The starting design was a 125-residue nanobody (VHH) directed at an unannotated protein, or possibly one domain of it, from an unclassified Lentimonas.

Target sequence: MVYQVILSNRSIDDLKGICEYIAAENAEAAQKLGHALLNQIQALNELPRRGRIYDASDSVTIYEIPMKGYRAFYQINESAKQIQVLHIRHAARSEPKL

Starting design: QVQLVESGGGSVQAGGSLRLSCAASGQTVSNYILGWFRQAPGKEREGVAALMDFVGYTYYADSVKGRFTVSLDNAKNTVYLQMNSLKPEDTALYYCAATNRHTLDLITESAYDYWGQGTQVTVSA

Modelled complex:
């Protein structure tokens, strides 16, 4: 079964910020990175639980996947068959507030 | 609240080129996911190209990769599809589509909320 992958407004802003930061020095590298990150995020559609559990509570489980020096944080809505991407962060940065 | 109007369709011989335009109105579409779909006679409508201009991401179906280019002119709020090296199998009604839901299912019709009426492209052998 295939899931829909949805980027939250926050994860869109995260991705814009990442691409803009890299583009200040190398626009071609920024474009290649943005493409690679989006492809890795989209690949969750077939294997939604391949990420590790980052945080779990009674009502919500947050997963994470590594992506070429970045981490994506997401949750799964089983009833809607949706993967909701919450944050994208550089791997060396502080933990996001989810 | 977004209206889309396609233009630029027509008849061309195989190997030729056409540029389709999709004029958007009602809202600026620079932060939308933008797509081009086509429906050949007797076939299901299929996605051929998509653009997330705000992050510089484009997608192309394998059947058009290397021949078609999607772009956005932000100043004109207009989406383009440049079609080169056209083949008879590219003959179809071409639709422009848009959404601000940011679903990465870029070639699926249900991901898009706003649609144009379509413009016909006919490629003769």

Residues are numbered sequentially along each chain, not by an antibody scheme. All structures and effects described here were computed predictions, plausible but untested by experiment.

In the binder's CDR2, F54 lay against target I12 and K16, V55 against L15 and K16, and Y57 against H35 and L38, with a hydrogen bond to N39. In CDR3, H102 and L104 formed backbone hydrogen bonds with target strand residues L7 and V5, respectively. Binder T103 rested on target Q4, and L104 nestled among target V5, L7, L38 and I41.

## Mutant 1: M52→L

M52→L in CDR2 was flagged as probably neutral for predicted affinity. Methionine had only grazed target L7, I12 and L38, and leucine grazed L38 alone, suggesting that little depended on this side chain. M52 was retained.

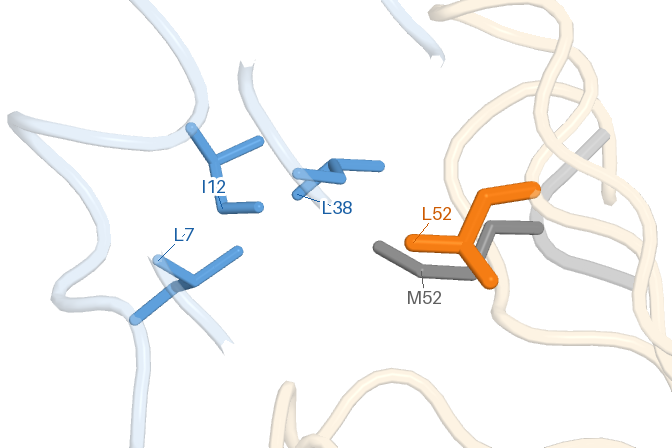
M52→L near target L7, I12 and L38, with the old side chain gray, the new one orange and target residues blue. The close-ups each come from a single predicted structure, whose polar contacts are dashed; some don't hold up in repeat predictions, and the text doesn't count them.

## Mutant 2: F54→T

F54→T made no appreciable difference to modelled complex formation. Threonine gave up most of the ring's packing against target I12 and K16, while binder L104 gained a possibly compensating contact with target Q42. The mutation was not kept.

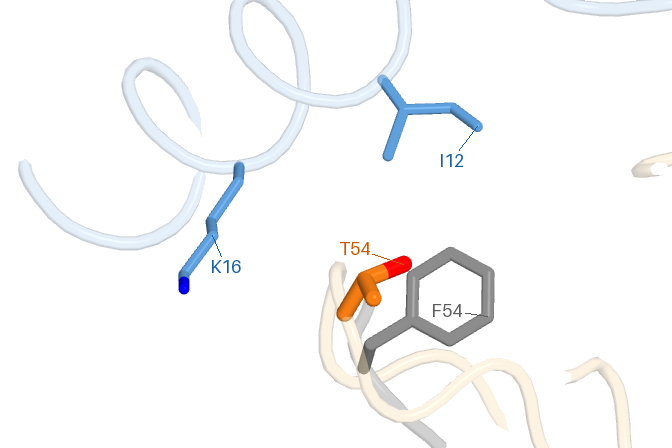
F54→T beside target I12 and K16.

## Mutant 3: F54→S

With F54→S, predicted binding held steady. Serine likewise scarcely reached target I12 and K16, and binder L104 again met target Q42, although binder Y57 lost its hydrogen bond to target N39. The ring seemed dispensable in this pose, but F54 stayed.

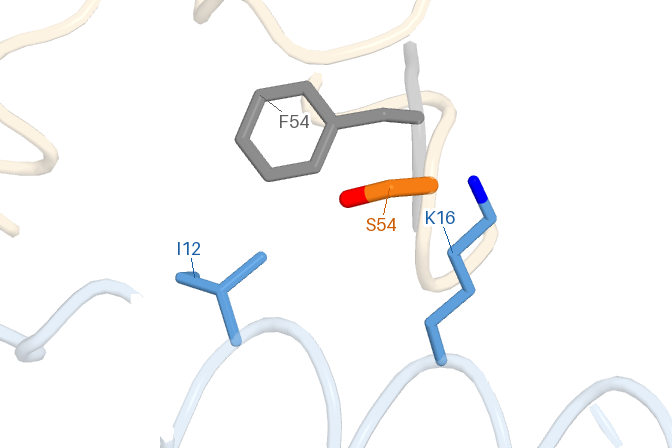
F54→S beside target I12 and K16.

## Mutant 4: H102→V

H102→V was flagged for a large gain in predicted affinity. Histidine had touched target I12 and paired its backbone with L7. In a shifted pose, valine paired with target V5 instead and packed against V5, L7 and Q42. A hydrophobic, β-branched residue plausibly suited this strand edge better.

Binder N31 now reached target I12, and binder M52 and F54 reached target L38. Binder Y57 lost its contacts with target L38 and N39, and binder T103 left target Q4. This became the best design so far.

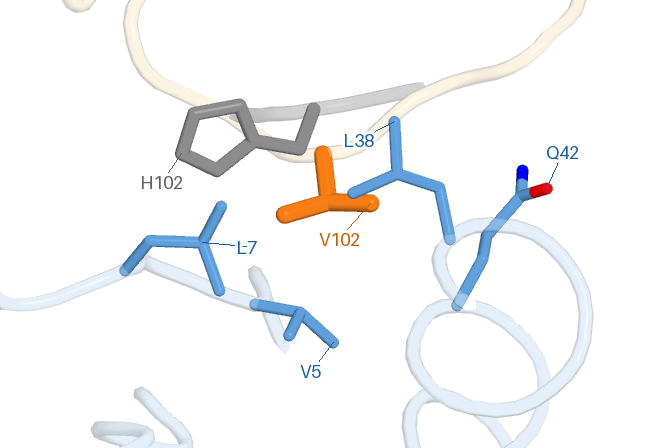
H102→V with target V5, L7, L38 and Q42, the old binder superimposed on the new pose.

## Mutant 5: D105→Y

D105→Y in CDR3 brought a large loss in modelled complex formation. Aspartate had made no consistent target contact, and the tyrosine mutant could not be placed reliably, so the contacts offered no explanation. D105 was retained.

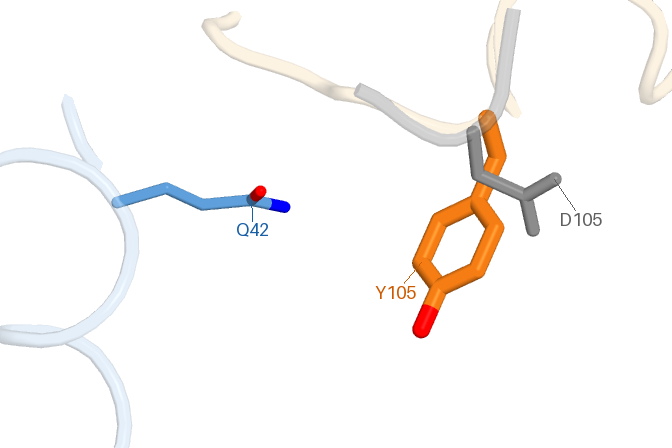
D105→Y near target Q42.

## Mutant 6: T103→F

With T103→F, predicted binding weakened sharply. Threonine had only brushed target Q42, and with phenylalanine no dependable binding arrangement emerged. A bulky ring may have been hard to accommodate next to the paired backbones. The mutation was discarded.

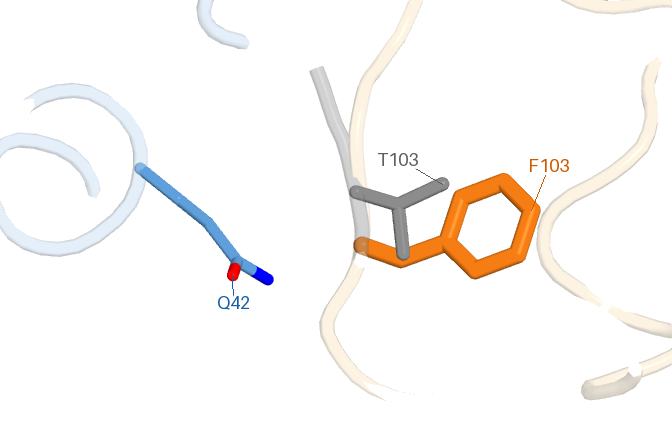
T103→F near target Q42, the mutant superimposed on the earlier design's pose.

## Mutant 7: L104→I

L104→I was flagged for a loss of predicted affinity. Since the shift, leucine had lain against target helix residues H35, L38 and N39, of which isoleucine kept only N39. Both residues are hydrophobic, so branching nearer the backbone probably spoiled the fit. L104 stayed.

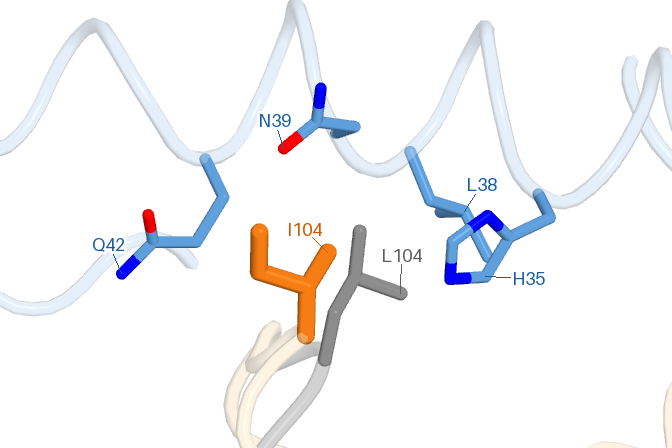
L104→I with target H35, L38, N39 and Q42.

## Mutant 8: N31→F

N31→F in CDR1 impaired modelled complex formation. Asparagine had packed against target I12 and hydrogen-bonded to K16, whereas phenylalanine merely skimmed both. Binder S30 gained contacts with target N9 and I12, apparently too little to offset packing lost by binder M52 and F54. The mutation was dropped.

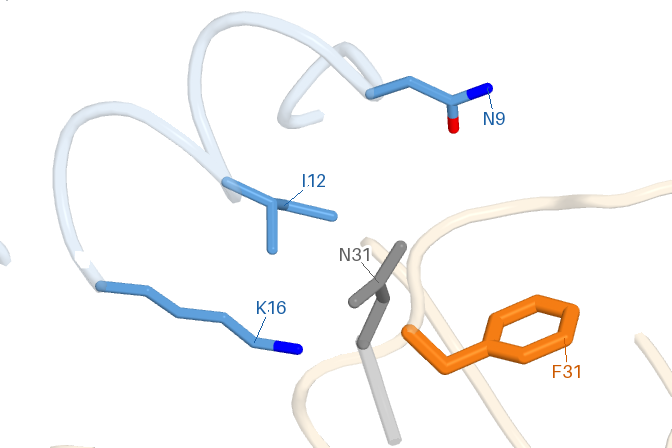
N31→F with target N9, I12 and K16.

## Mutant 9: N31→Y

With N31→Y, predicted binding was essentially unchanged. Tyrosine lay against target N9, I12 and D13 and hydrogen-bonded to D13, while binder F54 lost contact with target K16. The new bond may have replaced asparagine's bond to K16, which phenylalanine's side chain could not do. N31 was retained.

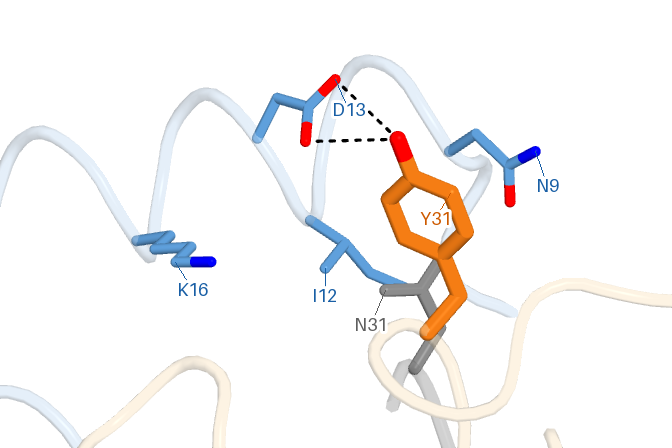
N31→Y with target N9, I12, D13 and K16.

## Mutant 10: V55→E

V55→E was flagged for a severe loss of predicted affinity. Valine had occupied a nonpolar patch formed by target L15, C19, G34 and L38. The glutamate mutant had no reliable placement, consistent with the cost of burying a charge there, and was set aside.

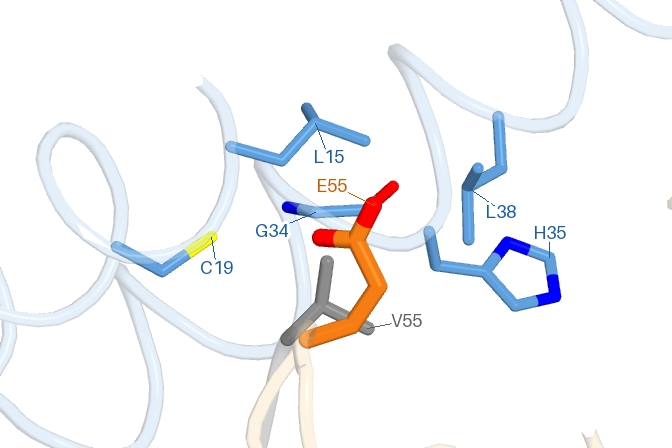
V55→E with target L15, C19, G34, H35 and L38, the mutant superimposed on the earlier design's pose.

## Mutant 11: L104→Q

L104→Q caused a large loss in modelled complex formation. Leucine's packing against target H35, L38 and N39 dwindled to glancing contacts with H35 and N39, and binder N31 and F54 lost their interactions with target K16. A polar amide seemed a poor match for this surface, and leucine was kept.

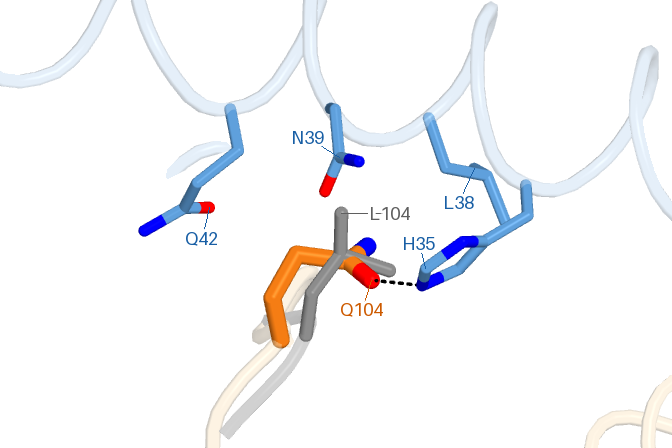
L104→Q with target H35, L38, N39 and Q42.

## Mutant 12: V55→I

With V55→I, predicted binding improved. Isoleucine touched the same target residues as valine (L15, C19, G34 and L38), so its extra carbon presumably filled the patch more completely. It joined V102 in the best design so far.

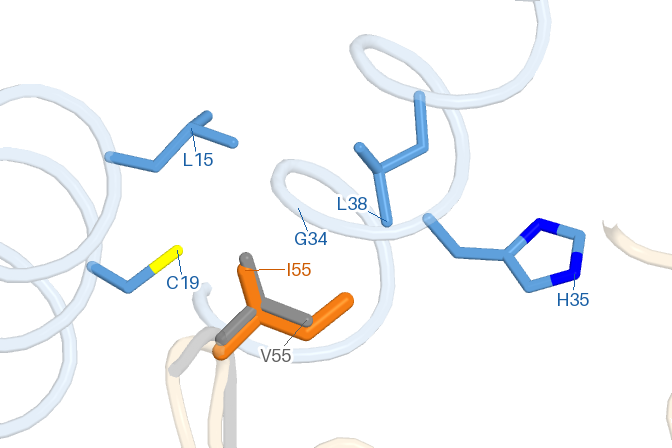
V55→I with target L15, C19, G34, H35 and L38.

## Mutant 13: D105→Y

D105→Y, now alongside I55, was flagged for a loss of predicted affinity. Where aspartate had lacked a steady partner, tyrosine just brushed target Q42, and binder L104 lost its packing against target L38. The ring may have disturbed the loop, and it was not kept.

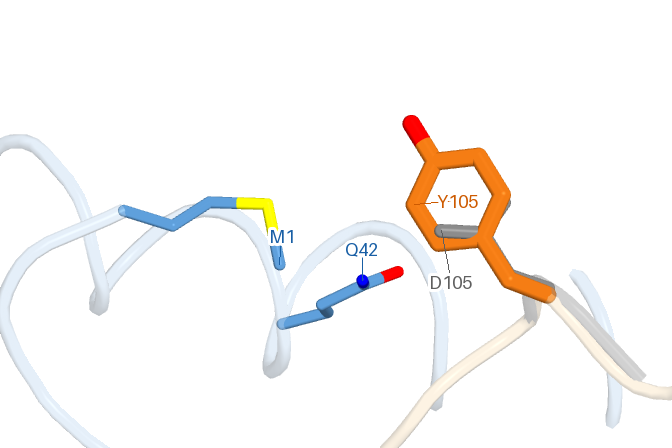
D105→Y with target M1 and Q42.

## Mutant 14: N31→D

N31→D reduced modelled complex formation. Aspartate preserved the contact with target I12 and added a salt bridge to K16, while binder F54 reached target L7. These gains did not explain the decline, which might have reflected the cost of stripping water from a carboxylate. N31 stayed.

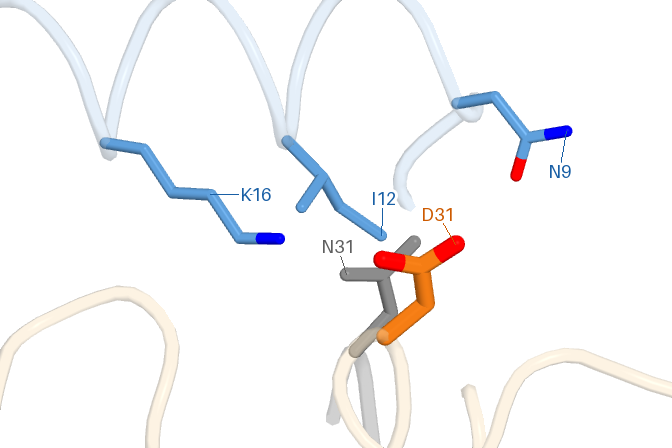
N31→D with target N9, I12 and K16.

## Mutant 15: T103→Q

With T103→Q, predicted binding strengthened. Like threonine, glutamine hardly touched target Q42, but binder V102 gained packing against target L38, and the backbone of binder L104 hydrogen-bonded to Q42. The benefit thus appeared indirect, perhaps through better seating of CDR3. The mutation was carried forward.

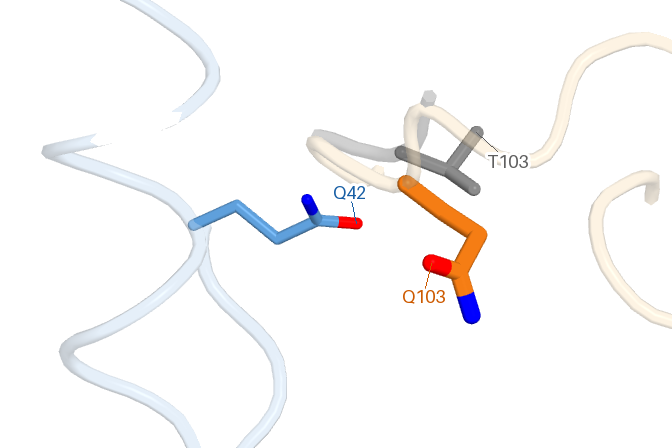
T103→Q near target Q42.

## Mutant 16: N31→D

N31→D, now alongside Q103, was again flagged for a loss of predicted affinity. Aspartate kept the contact with target I12 but formed no salt bridge. Binder F54 reached target L7 and binder Q103 hydrogen-bonded to target Q42, but binder L104 lost both its packing against target H35 and its backbone bond to Q42, which may have mattered more. The mutation was rejected.

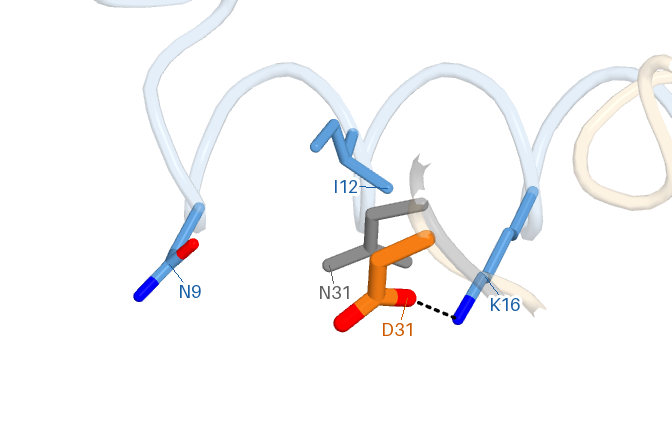
N31→D near target N9, I12 and K16.

## Final design and target preferences

The best design overall combined V55→I, H102→V and T103→Q. Its predicted binding was far better than that of the starting design, although the interface was modelled with only moderate confidence.

Final design: QVQLVESGGGSVQAGGSLRLSCAASGQTVSNYILGWFRQAPGKEREGVAALMDFIGYTYYADSVKGRFTVSLDNAKNTVYLQMNSLKPEDTALYYCAATNRVQLDLITESAYDYWGQGTQVTVSA

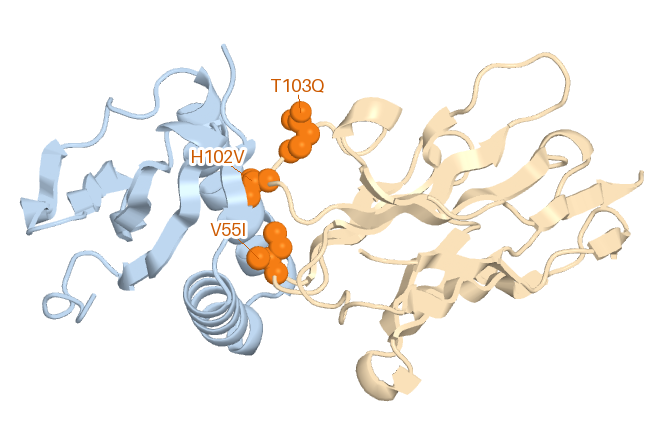
The final complex, with the target pale blue, the binder pale orange and side chains that differ from the start as orange spheres.

The predictions favored a largely hydrophobic interface spanning the target's strand edge and adjoining helices. On the binder, this meant valine at 102, paired with target V5; leucine at 104, against target H35, L38, N39 and Q42; and isoleucine at 55, against target L15, C19 and G34. Binder M52, F54, G56 and Y57 extended the helical contacts, while R101 rested on target Q4 and I6.

At the margins, the predictions favored glutamine at binder position 103 and an uncharged side chain capable of hydrogen bonding, asparagine or tyrosine, at 31. They disfavored glutamate at 55, isoleucine or glutamine at 104, the aromatic residues tried at 103 and 105, and phenylalanine or aspartate at 31, even when aspartate formed a salt bridge.